The starting design was a 72-residue helical minibinder set against an Actinomycetes sensor histidine kinase, possibly just one domain of it. All structures and binding outcomes described here were computed, not measured.

Target sequence: EIRELARGLHPSVLSERGLVKALEALVLSAAVPVDLQTEDGPGPDLPEPIGAAAYYVVAEGLANTHKHAGASRVVIRTSTEGETLVVEVFDDGVGGADQEGSGLRGLADRVEALGGTLALESPVGGGTRLVARVPLA

Starting binder: SNEEELEELLEDLEIVTKNVLRMIKDGMSKEQIYESLEKAREIIDKNFSEVPEFKELIEAFFEFMDELVENQ

Folding the sequences together gives this model.
Amino acid sequence: EIRELARGLHPSVLSERGLVKALEALVLSAAVPVDLQTEDGPGPDLPEPIGAAAYYVVAEGLANTHKHAGASRVVIRTSTEGETLVVEVFDDGVGGADQEGSGLRGLADRVEALGGTLALESPVGGGTRLVARVPLA
Amino acid sequence: SNEEELEELLEDLEIVTKNVLRMIKDGMSKEQIYESLEKAREIIDKNFSEVPEFKELIEAFFEFMDELVENQ
């Protein structure tokens, strides 16, 4: 279900309210407490495909906390490093996920089509960190 | 308008309510649920702080949520 949302659905919130409001809505319904840090994120002129990619990275990251029993909290951070948008989703769960087992191929394809990268780090016992880097220009 | 903003606020508060009830049903600790409410309140306050007539509603809502969690 969340995979289908990440692959092709375009919530109207991105076009009407911007990325931050869309992420806030995901946080209000999250299965565990979420610390959302968007202060260093991109400004209001974010191109729609980049905003959509960021939204789906967060949505998929949150869905993966639901799939990985044992997470007690999540940190989501959006930031800009030079001309690159960085989106991070970190949970303190059991770890041990890999990118193919987490259903991330379609999302990685979308991020890569924008010139970016999607990486997952999930050592056993060390939580899971999903990081997307998407060029803004 | 204030009517549109009130509707958005009520939708967000409904999401928070449903989420807290799910967290209780799932057996989350009171401490985790209080942390989730704290983060939700930060979002709600940020988005609606410019409408002072909503302050009383927001305060009453989160007091009710705290009571709901405490009385588990």

The binder lay with two helices across the end of a target helix and the loop and strand that follow. From helix 1, D12 and I15 packed on target L28, while N19 and R22 hydrogen-bonded to the target backbone between L28 and A30. From helix 2, I43 covered target E24, V27 and L28, K46 and N47 engaged target E24, and E35, S36 and K39 lay along target P33 to D35, with E35 also pairing with target R73.

## Design 1

With R22Q/M28H/A40K, predicted binding was stronger. Binder A40 had only grazed target L28, whereas lysine packed on it and hydrogen-bonded to the backbone of target A30. An amine suits the end of a helix, where carbonyls often lack partners. Binder Q22 gave up the arginine's backbone bonds, H28 lightly touched target A31, and the pose shifted. The lysine seemed the likeliest contributor, though it was not isolated. This design became the incumbent.

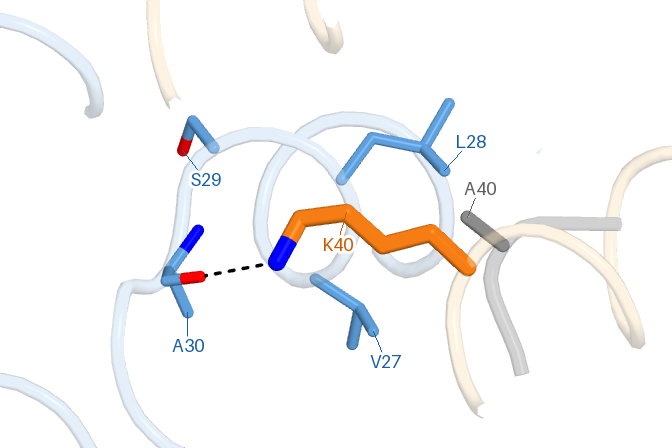
Binder A40K beside target V27 to A30, with the old side chain gray, the new one orange and target residues blue. Throughout, dashed lines are the polar contacts of just the one model drawn; a bond that most other predictions lack is treated as absent in the text.

## Design 2

M23E/E35R ranked far worse than the incumbent. Binder E23 still packed on target A31, R35 gained packing on target P33, and S36 lost a backbone bond to target A31. The contacts explained little, though a carboxylate against alanine and an arginine in the neighborhood of target R73 could both have been costly.

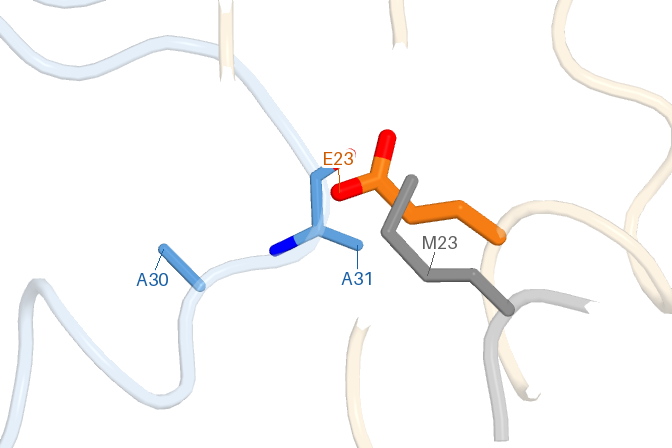
Binder M23E with target A30 and A31.

## Design 3

The calculation strongly disfavored I15L/E35F. Binder I15 had packed on target L28 and S29, but leucine kept only L28, and neighboring V16 lost its hold there. Binder F35 lay against target P33 and R73. That added surface may not have made up for the looser fit of helix 1.

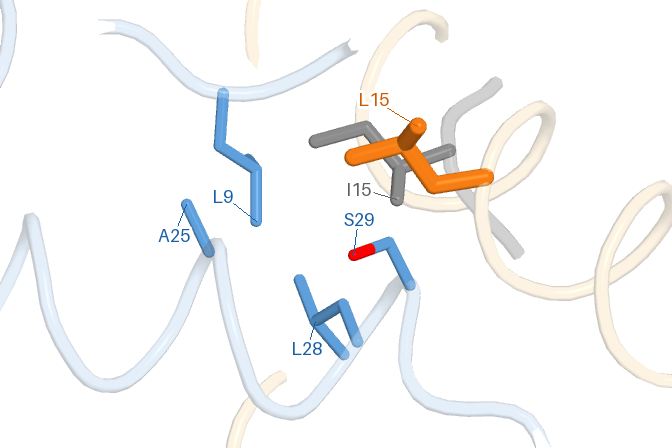
Binder I15L with target L9, A25, L28 and S29.

## Design 4

N19A/E67Q was predicted to strengthen binding. Binder A19 lost the asparagine's bond to the backbone of target S29 but still packed there, while position 67, on helix 3, made no lasting contact before or after. Elsewhere, binder E8 paired with target R17, Q22 settled on target A31 and M23 reached target V32. A small, helix-favoring residue perhaps let helix 1 seat better. Both edits were carried into the new incumbent.

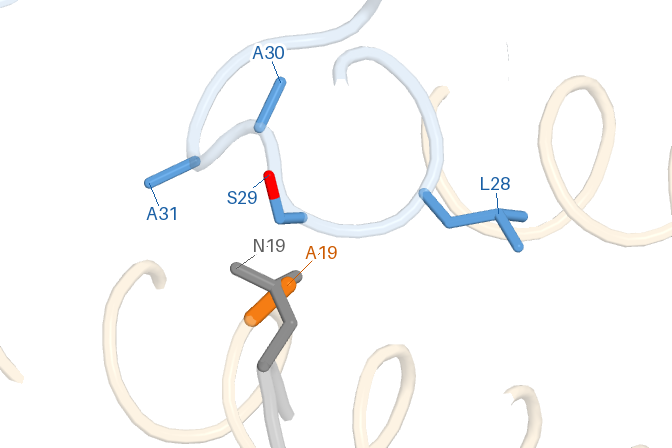
Binder N19A with target L28 to A31.

## Design 5

Predicted binding was much weaker with M23L/Q32S. Binder M23 had stretched across target A31, V32 and P33, but the shorter, branched leucine reached only A31. Binder S32 gave up the glutamine's packing on target S72. The pose moved and binder E35 lost its salt bridge to target R73, so lost reach at either edited position could have mattered.

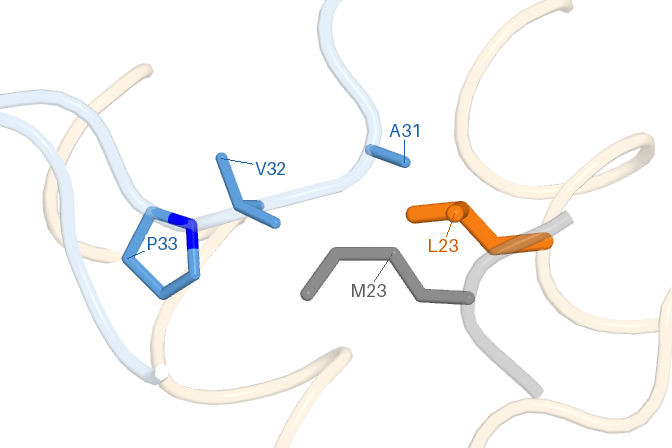
Binder M23L with target A31, V32 and P33.

## Design 6

K18Q/K40I ranked far below the incumbent, and no reliable pose emerged. Binder K18 had made no persistent contact, whereas K40 had packed on target L28 and bonded to the backbone of target V27 and A30. Isoleucine cannot make those side-chain bonds, which made position 40 the likelier cause.

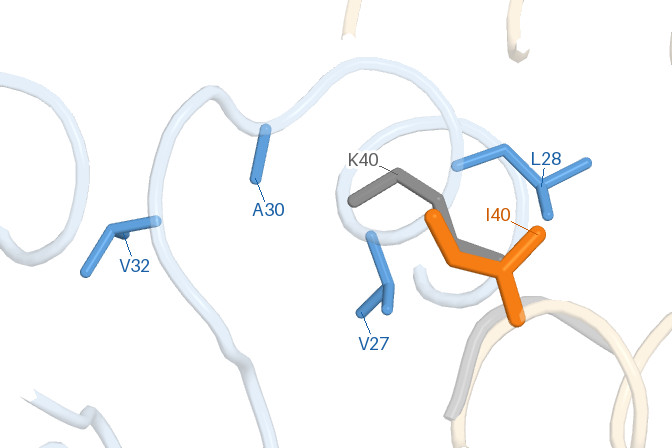
Binder K40I, laid onto the earlier design's pose, with target V27, L28, A30 and V32.

## Design 7

I15Y/K39E/I43L was predicted to weaken binding. Binder Y15 and L43 touched the same target residues as the isoleucines they replaced. Binder K39 had paired with target D35 while sitting close to the like charge of target R73. Glutamate instead packed on target P33 and bonded to the backbone of V34. Placing an acid near target D35 may have hurt, as may the altered shapes around target L28.

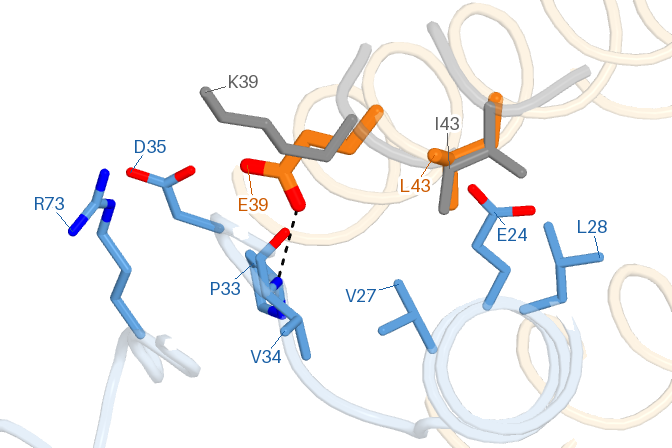
Binder I43L and K39E with target E24, V27, L28, P33, V34, D35 and R73.

## Design 8

M23F/H28K was heavily disfavored by the calculation. Binder F23 lay on target A30 and A31, leaving the methionine's contacts with V32 and P33 behind. Binder K28 lost the histidine's bond to the backbone of target A31, and the pairing of binder E35 with target R73 also went. A rigid ring probably followed this target loop less well than a flexible chain.

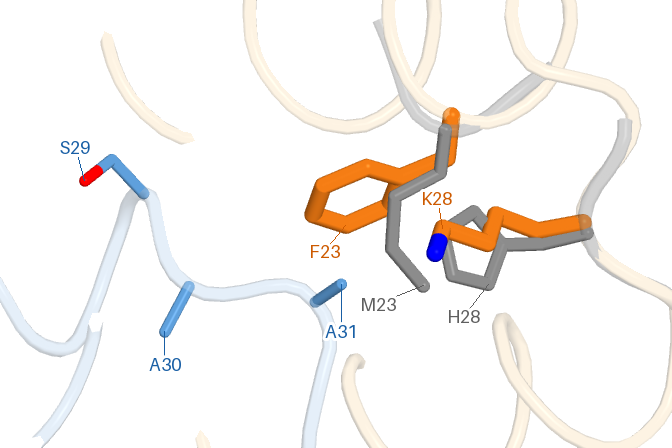
Binder M23F and H28K with target S29, A30 and A31, the old binder laid onto the new pose.

## Design 9

For E8G/K40L, predicted binding was far weaker, and the binder could not be placed with confidence. Glycine removed the salt bridge from binder position 8 to target R17, and it tends to loosen helices. Leucine at binder position 40 kept a greasy surface but had no donor for the target backbone. Either loss could have been responsible.

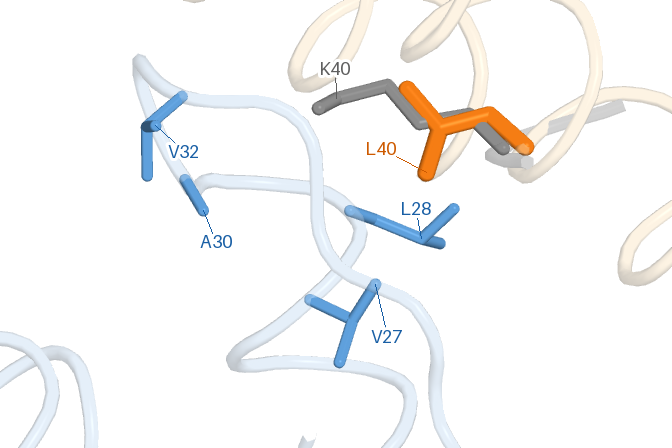
Binder K40L, laid onto the earlier design's pose, with target V27, L28, A30 and V32.

## Design 10

A19S/K40E/K46R ranked much worse and gave no dependable pose. Serine added polarity where binder A19 had packed on target S29, while arginine could in principle have kept the pairing of binder K46 with target E24. The harshest change was probably binder E40, since a carboxylate would repel the carbonyl oxygens that lysine had bonded to.

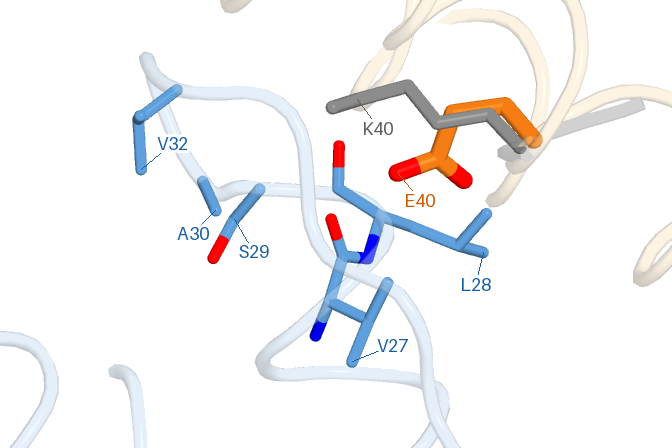
Binder K40E, laid onto the earlier design's pose, with target V27 to A30 and V32.

## Design 11

A19S/Q32I/K40R was predicted to weaken binding greatly. Binder R40 kept the lysine's backbone bonds and added one to target L28. However, binder S19 only brushed target L28 to A30, and I32 left target S72 for P33. Donors at position 40 were evidently not enough, either because arginine fitted less well or because the other edits outweighed it.

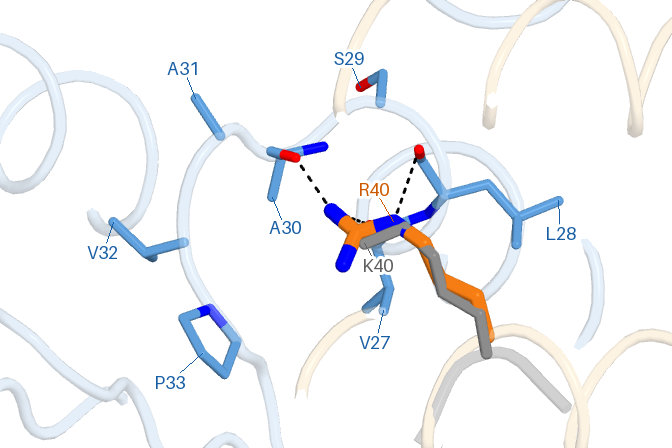
Binder K40R with target V27 through P33.

## Design 12

The calculation ranked D26N/E35A/N47D far worse, leaving the pose uncertain. Binder D26 had been marginal, but E35 had packed on target P33 and paired with R73, and N47 had hydrogen-bonded to target K21 and E24. Alanine could not form that salt bridge, and aspartate would face target E24 with a like charge, both plausible penalties.

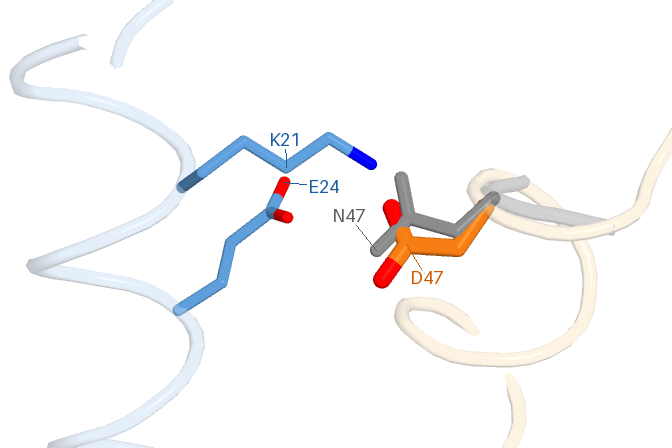
Binder N47D, laid onto the earlier design's pose, with target K21 and E24.

## Design 13

Q22M/H28R/K46E left predicted binding about unchanged, so the incumbent stayed. Binder M22 packed on target A31 as glutamine had. Binder R28 kept the backbone bond to target A31, added one to A71 and packed on V32. Against that, binder E46 lost the salt bridge to target E24, and M23 slipped off target V32 and P33. The gains and losses may have cancelled.

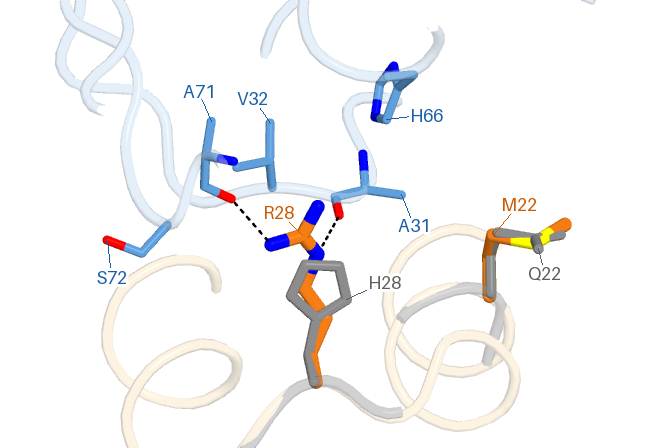
Binder H28R and Q22M with target A31, V32, H66, A71 and S72.

## Design 14

With I15T/K40A/N47Q, predicted binding was much weaker and no trustworthy pose was found. Threonine offered less bulk than binder I15 against target L28 and S29, and glutamine lengthened the amide that had bonded to target K21 and E24. Alanine removed the backbone bonds of binder K40. The starting design had docked with A40, so the interface may since have come to rely on the lysine.

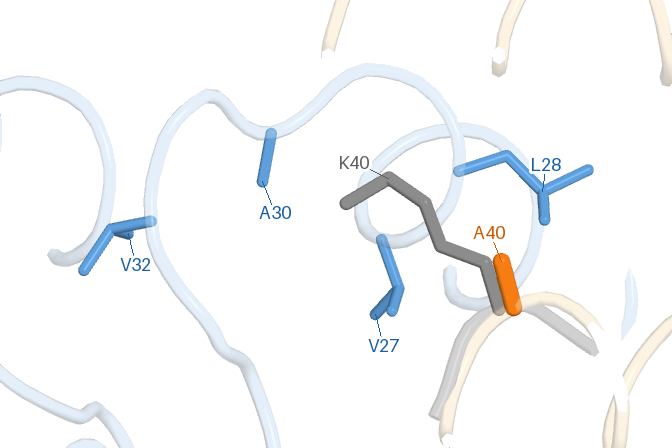
Binder K40A, laid onto the earlier design's pose, with target V27, L28, A30 and V32.

## Design 15

K39Q/N47R ranked worse than the incumbent. Binder Q39 traded the salt bridge with target D35 for packing on P33 and a backbone bond to V34. Binder R47 lost the asparagine's bonds to target K21 and E24 and only skimmed that helix. Although its charge should suit target E24, arginine may have been too long for the spot.

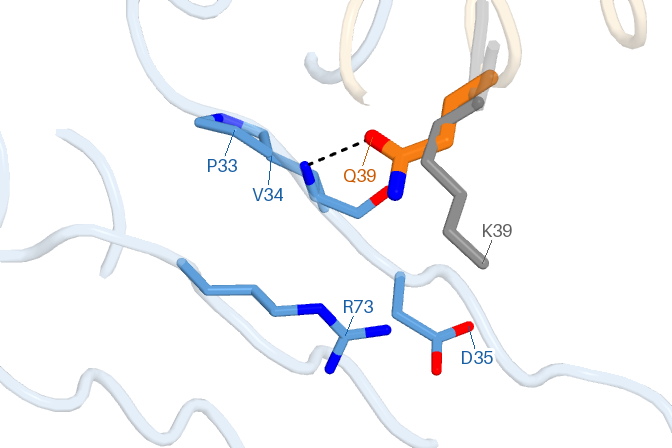
Binder K39Q with target P33, V34, D35 and R73.

## Design 16

I15T/D26E/K39L was favored by the calculation. Binder T15 kept the packing on target L28 and S29. Binder D26 had scarcely reached target H66, but glutamate, one carbon longer, packed on it and hydrogen-bonded to it. Binder L39 gave up the salt bridge but covered target P33, V34 and D35 with no positive charge near R73. Glutamate and glutamine had also removed that charge, so nonpolar packing or the new bond to H66 seemed a better explanation. All three edits were carried forward.

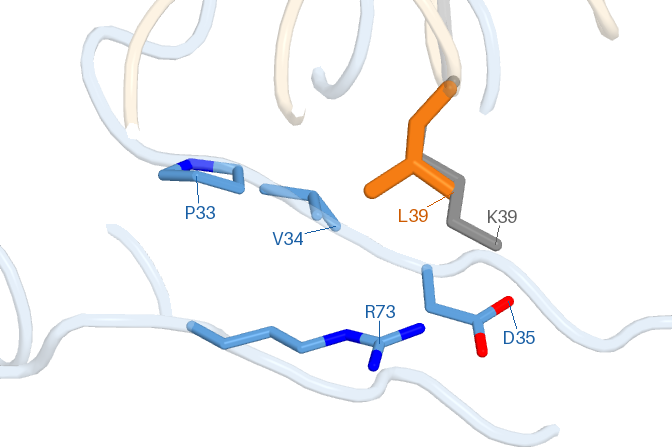
Binder K39L with target P33, V34, D35 and R73.

## What the target wants

Design 16 was the best overall, combining I15T/N19A/R22Q/D26E/M28H/K39L/A40K/E67Q. It ranked far better than the start, and its predicted interface was confident.

Final binder: SNEEELEELLEDLETVTKAVLQMIKEGHSKEQIYESLELKREIIDKNFSEVPEFKELIEAFFEFMDQLVENQ

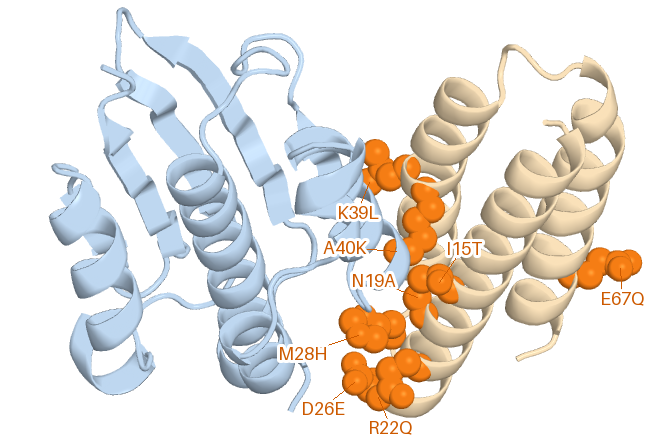
The final complex, with the target pale blue, the binder pale orange and side chains that differ from the start as orange spheres.

No edit was tested alone, so these preferences were inferred from combinations. The predictions favored enclosing target L28 with binder D12, T15, I43 and I44, with lysine at binder position 40 bonding to the backbone at the end of that target helix. Along the target's loop and strand, they favored a small A19, a flexible M23, a backbone-bonding residue at 28 such as histidine, and a nonpolar L39.

Around the rim, they favored polar partners of suitable length: binder E8 for target R17 and K21, E26 for H66, Q32 for S72, E35 for R73 and N47 for E24. Binder positions 22 and 46 appeared more tolerant. Every design that replaced binder K40, M23, Q32, E35 or N47 ranked worse, so the predictions argued against changing those, and especially against nonpolar or acidic side chains at position 40.